# Substitutions in a minibinder against a DUF3617 family protein

The target was a DUF3617 family protein from the Rhizobium/Agrobacterium group.

Target sequence: MYLKFLAYCVPATLCVVTGANATELPKRQSGLWAFESPDNPFINGSLCVDDTNTHFIDTDVWKGFEQECKTTDSVTDRAAGELRATCHSPATGETKLTLTYDGDFQTRYRYAFVALFTGINGKEDSSSSIVEATFQGECPDDMKPGSRKLRLRPEQ

Starting binder: MDKEELKELVEILAKAVFKYDPKPEAIEVLEKLKKAVFDDEEVILTKSSAKSLKKPLEKVLRNEKVSPEVKNAAQKMLFYAQEMLFEMRKE

Every structure and binding effect described here was predicted by computation, not measured.

## The binder's strand and C-terminal loop

The first mutant combined V43Q, L45D and E83R. Binder Val43 and Leu45 had paired their backbones with target Leu150 and Arg148, while Glu83 hydrogen-bonded to target Asn40 and Ser129. This mutant was predicted to bind far less strongly than the starting design, which remained the current lead. The binder moved and those bonds disappeared, suggesting that disrupted strand pairing contributed.

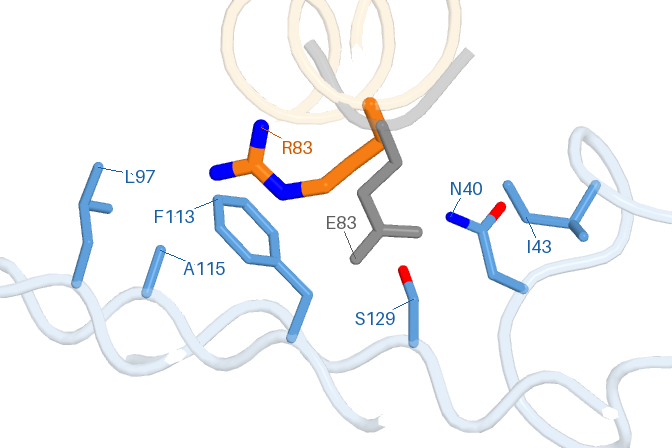
E83R near target Asn40, Phe113 and Ser129, with the old side chain gray, the new one orange and target residues blue. Each close-up shows one of several predicted models, with close polar atoms joined by dashes; the text counts only contacts that most of the models share.

K47R, E87K and K90F came next. Binder Lys47 had no stable contact, Glu87 bonded to target Arg28, Tyr109 and Tyr111, and Lys90 paired with target Asp60. Against the target, the modelled mutant performed worse than the current lead. Both salt bridges vanished, and although Lys87 still bonded to target Tyr111, its positive charge probably suited the Arg28 site poorly.

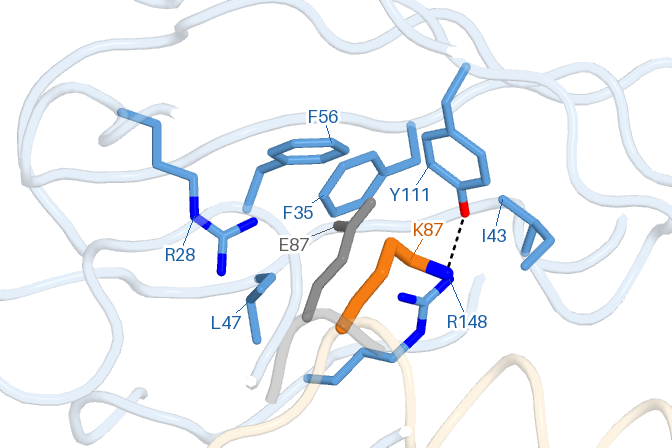
E87K with target Arg28, Ile43 and Tyr111.

N72Y, E87L and R89I replaced binder residues that touched target Ile120, Arg28 and Thr52, respectively. The mutant was expected to associate less readily than the current lead. Tyr72 gained a hydrogen bond to target Asp125, but Leu87 and Ile89 lost their predecessors' polar bonds. Hydrophobic contact apparently could not compensate.

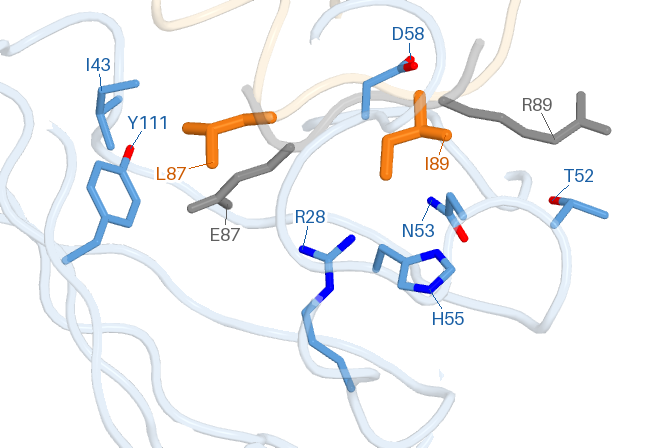
E87L and R89I with target Arg28, Thr52 and Tyr111.

In L85R, F86L and K90P, the original Leu85 had grazed target Val61, Phe86 had rested against target Ile57, Val61 and Phe113, and Lys90 had paired with target Asp60. Following these substitutions, predicted binding was about as strong as before, and the current lead was kept. Leu86 retained those hydrophobic partners and added target Phe65, while Pro90 lost the salt bridge. Leucine therefore seemed adequate here, and that bridge dispensable.

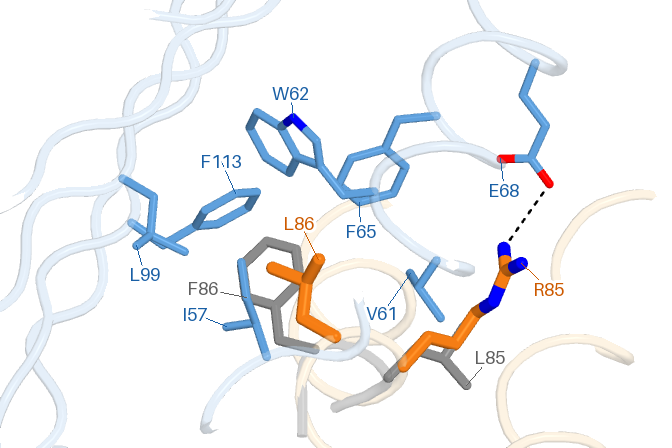
F86L and L85R with target Ile57, Val61, Phe65 and Phe113.

## Helix 4 and the target's sheet

V43A, K71L and F79Y altered the binder's contacts with target Leu150, Ile120 and a patch comprising Thr95, Ala115, Phe117 and Ser127, respectively. In silico, affinity declined relative to the current lead. Ala43 and Leu71 kept their partners, and Tyr79 hydrogen-bonded to target Thr95 but left Ser127. These modest changes did not clearly explain the decline.

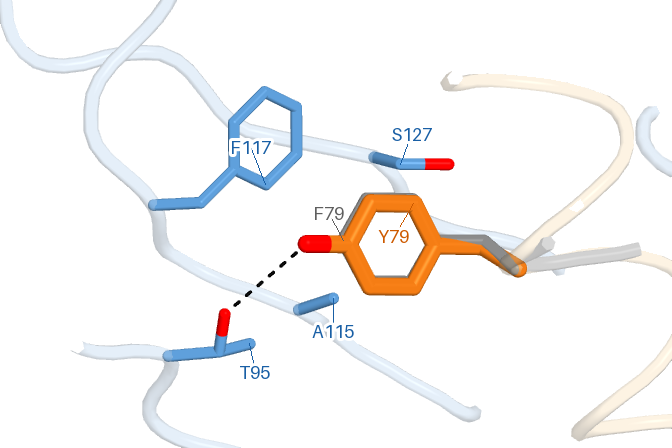
F79Y with target Thr95, Ala115, Phe117 and Ser127.

E83Y, E87R and R89F removed side chains that hydrogen-bonded to target Asn40 and Ser129, Tyr109 and Tyr111, and Thr52, respectively. This mutant was predicted to underperform the current lead. The binder settled differently, with Tyr83 and Phe89 largely disengaged. Arg87 lay close to target Arg28, so repulsion probably replaced attraction.

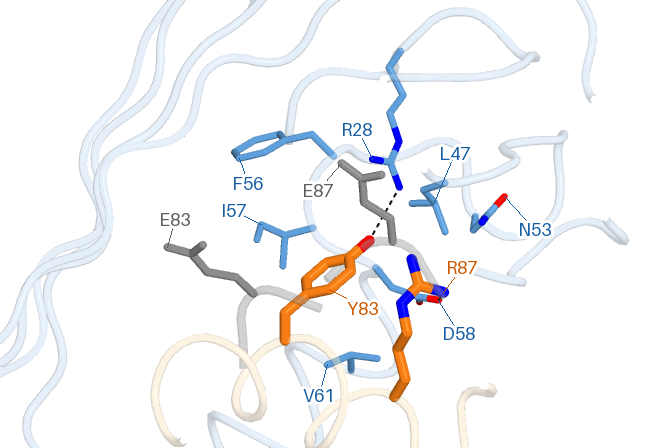
E87R and E83Y with target Arg28, Phe56 and Val61, the old binder superimposed on the new pose.

L45Y, F79Y and F86G changed binder residues lying against target Leu150, Phe117 and Phe113, respectively. The mutant was expected to bind far less strongly than the current lead. Tyr45 preserved strand pairing, and Tyr79 again bonded to target Thr95. Gly86 bonded to the backbone of target Asp58 but left the hydrophobic pocket empty, a plausible cost alongside glycine's tendency to loosen helices.

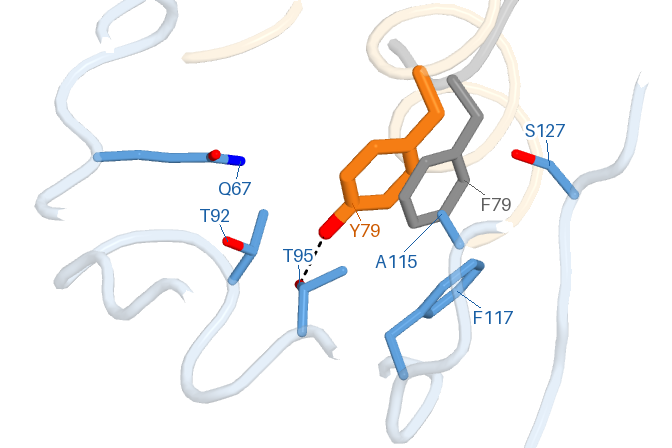
F79Y with target Thr95, Ala115 and Phe117.

L33D, K47Q and E83D were tested together. Binder Leu33 had touched target Phe42, Lys47 had no lasting partner, and Glu83 had bonded to target Asn40 and Ser129. Against the target, the mutant's computed performance was far worse than the current lead's. No reliable binding arrangement emerged. A charge at position 33 may have disturbed the hydrophobic surface receiving target Phe42, or the binder's own fold.

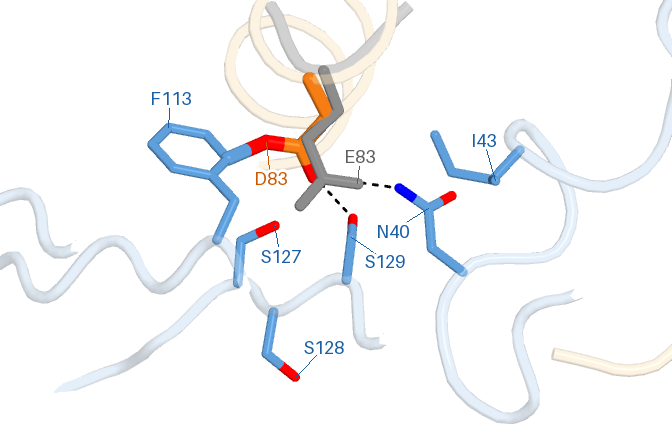
E83D with target Asn40, Phe113 and Ser129.

## Helices 1 and 4 around target Phe42

K3L, V43T and A81M involved two binder residues without stable contacts, Lys3 and Ala81, and the strand residue paired with target Leu150. The mutant was predicted to associate more readily and became the current lead, carrying all three substitutions forward. Leu3 reached target Arg153 and Pro154, Met81 met target Phe42 and Phe65, and Thr43 kept the backbone pairing. Broader hydrophobic coverage probably helped, though no substitution was isolated.

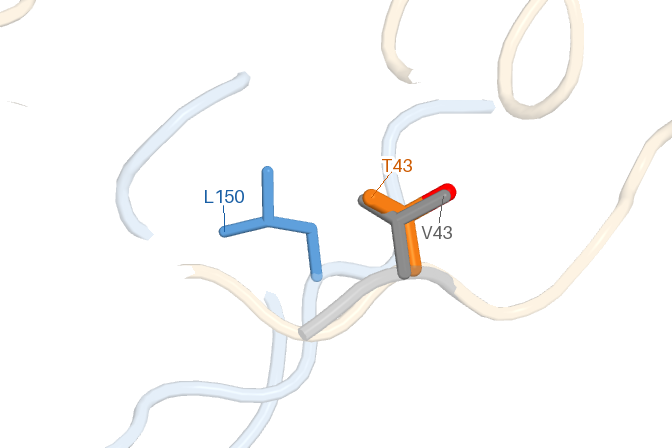
V43T beside target Leu150.

E58T, Y80S and E83N followed. Binder Glu58 had touched target Ala91, Tyr80 had covered target Asn40, Pro41 and Phe42, and Glu83 had bonded to target Asn40 and Ser129. After these substitutions, the modelled binder bound far more weakly than the current lead. Ser80 retained only target Phe42, Asn83 lost the Asn40 bond, and Thr58 made little contact. Losing the aromatic cover was a likely contributor.

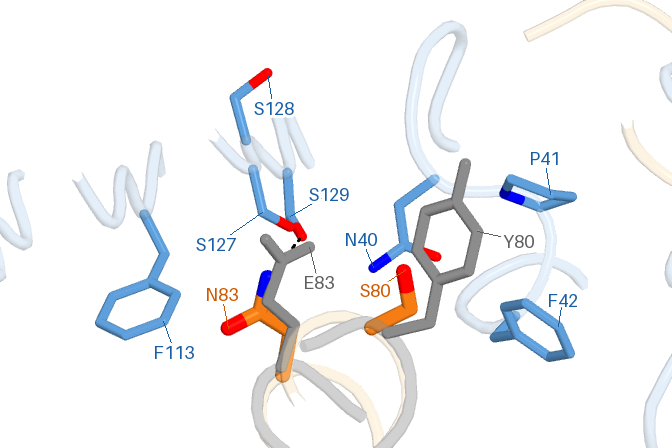
E83N and Y80S with target Asn40, Pro41, Phe42 and Ser129.

L6Y, L45I and L78I replaced binder leucines: Leu6 touched target Pro41, Phe42 and Leu152, Leu45 target Leu150, and Leu78 target Phe65. In silico, affinity fell far below the current lead's. Ile45 kept its contacts, but Tyr6 held only target Pro41, and Ile78 lost target Phe65. Side-chain shape apparently mattered as well as hydrophobicity.

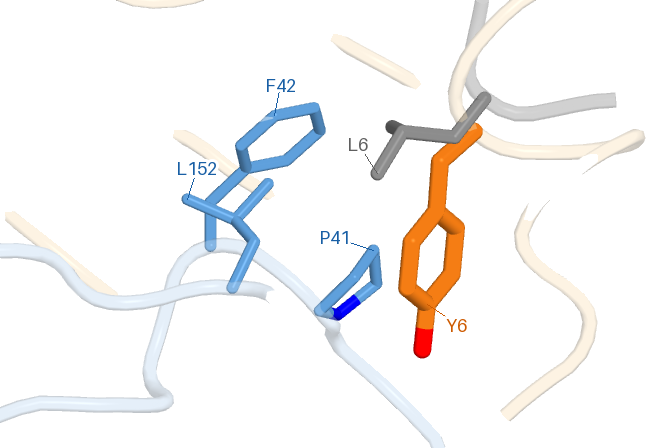
L6Y with target Pro41, Phe42 and Leu152.

## The aromatic contacts and the end of helix 4

F79Q, Y80H and F86Y altered the binder's rings at target Phe117, Phe42 and Phe113, respectively. The mutant was predicted to underperform the current lead by a wide margin. It could not be placed dependably on the target. Making all three hydrophobic contacts more polar may have been responsible.

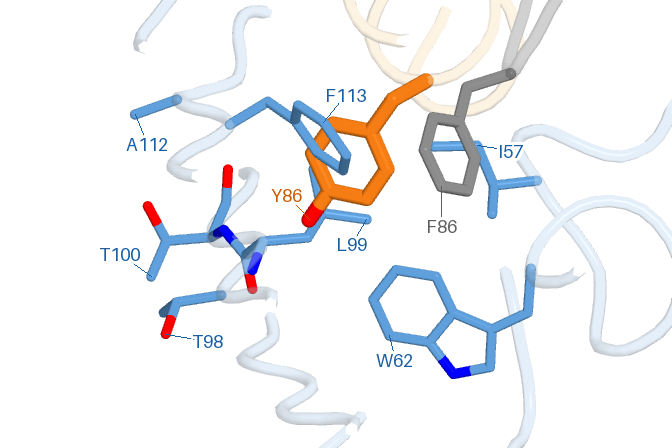
F86Y with target Ile57, Leu99 and Phe113, the mutant superimposed on the earlier design's pose.

T43I, Q75K and F86A came next. Binder Thr43 had paired with target Leu150, Gln75 had engaged target Phe117, Thr118 and Ile120, and Phe86 had occupied the pocket beside target Phe113. The mutant was expected to bind less strongly than the current lead. Ile43 kept the pairing and Lys75 added a bond to target Thr92, but Ala86 lost target Val61 and Phe113. Like glycine, and unlike leucine, alanine seemed too small.

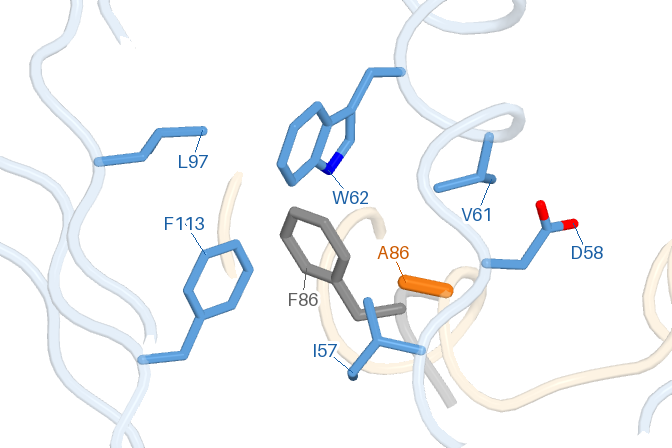
F86A with target Ile57, Val61 and Phe113.

E83A, M84A and K90Y were then combined. Binder Glu83 had bonded to target Asn40 and Ser129, Met84 had touched target Phe42 and Arg148, and Lys90 had only brushed target Asp60. Against the target, the modelled mutant performed better and became the current lead, with all three substitutions retained. Ala83 rested on target Phe113, Ala84 kept Phe42 and bonded through its backbone to Arg148, and Tyr90 had no stable partner. Glu83's hydrogen bonds thus appeared dispensable. Small helix-favoring residues may have fitted more easily, although their separate effects were unknown.

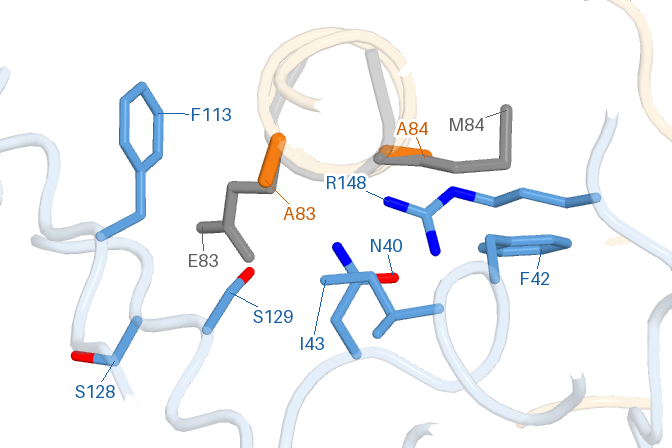
E83A and M84A with target Phe42, Phe113 and Arg148.

L45N, E87F and R89H replaced binder Leu45 in the paired strand, Glu87, now bridging target Arg28 and Arg148, and Arg89 beside target Pro145 and Gly146. The mutant was predicted to associate far less readily than the current lead. The binder was displaced, Asn45 disengaged, and His89 moved to target Lys63 and Gly64. Phe87 found hydrophobic neighbors, which probably could not offset the lost salt bridges and strand pairing.

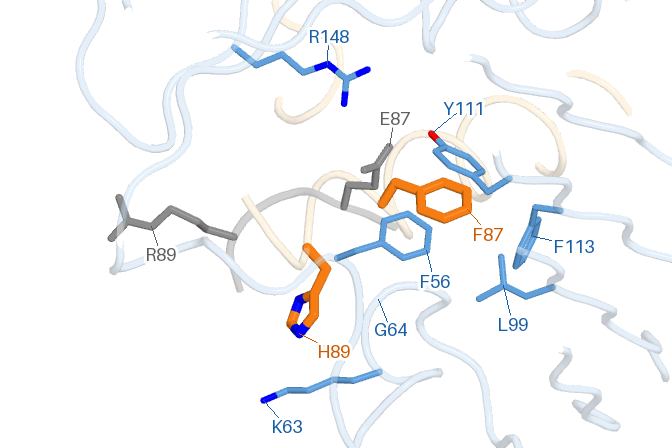
E87F and R89H with target Phe56, Lys63, Tyr111 and Arg148.

In F79Y, A84E and Y90D, the original Phe79 had covered the patch around target Phe117, Ala84 had touched target Phe42 and Arg148, and Tyr90 had lacked a steady partner. Following these substitutions, predicted binding was far weaker than the current lead's. Tyr79 again bonded to target Thr95, and Asp90 remained unengaged. Glu84 formed a salt bridge with target Arg148 but lost Phe42, suggesting that charge fitted poorly at this hydrophobic site.

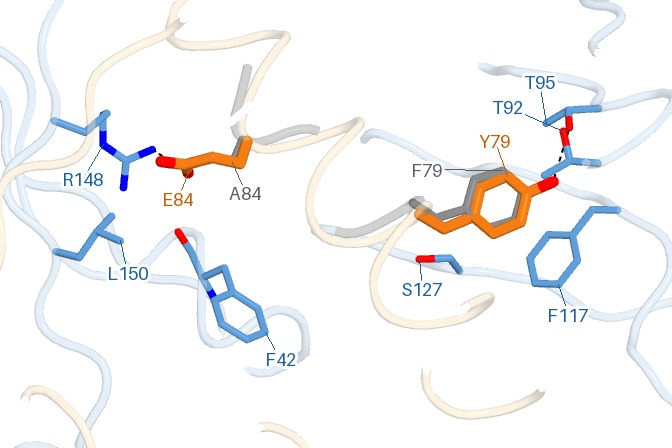
F79Y and A84E with target Phe42, Thr95, Phe117 and Arg148.

## What the target wants from a binder

The best design carried K3L, V43T, A81M, E83A, M84A and K90Y. It was predicted to bind far better than the starting design, with a confidently modelled interface.

Final binder: MDLEELKELVEILAKAVFKYDPKPEAIEVLEKLKKAVFDDEETILTKSSAKSLKKPLEKVLRNEKVSPEVKNAAQKMLFYMQAALFEMRYE

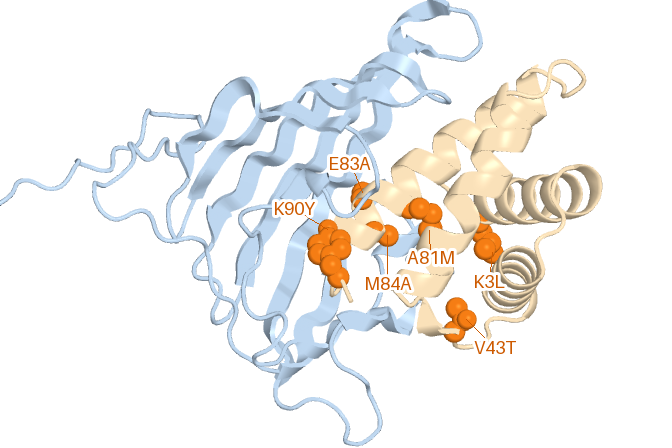
The final complex, with the target pale blue, the binder pale orange and side chains differing from the start as orange spheres.

Although every mutant combined substitutions, the predictions favored a consistent pattern. Target Phe42 called for hydrophobic cover from binder Leu6, Leu33, Tyr80 and Met81, with Leu3 extending the interface to target Pro154. Binder position 86 suited a large nonpolar side chain, phenylalanine or leucine, while positions 83 and 84 suited alanine. Phenylalanine was preferred at 79, where tyrosine's extra hydrogen bond never accompanied a gain. Thr43 and Leu45 maintained backbone pairing with target Leu150 and Arg148. Glu87 was the main charged anchor, meeting target Arg28, Arg148, Tyr109 and Tyr111, and every mutant replacing it fared worse.

The predictions argued against charged residues at binder positions 33, 45 and 84, small ones at 80 and 86, and positive or hydrophobic ones at 87.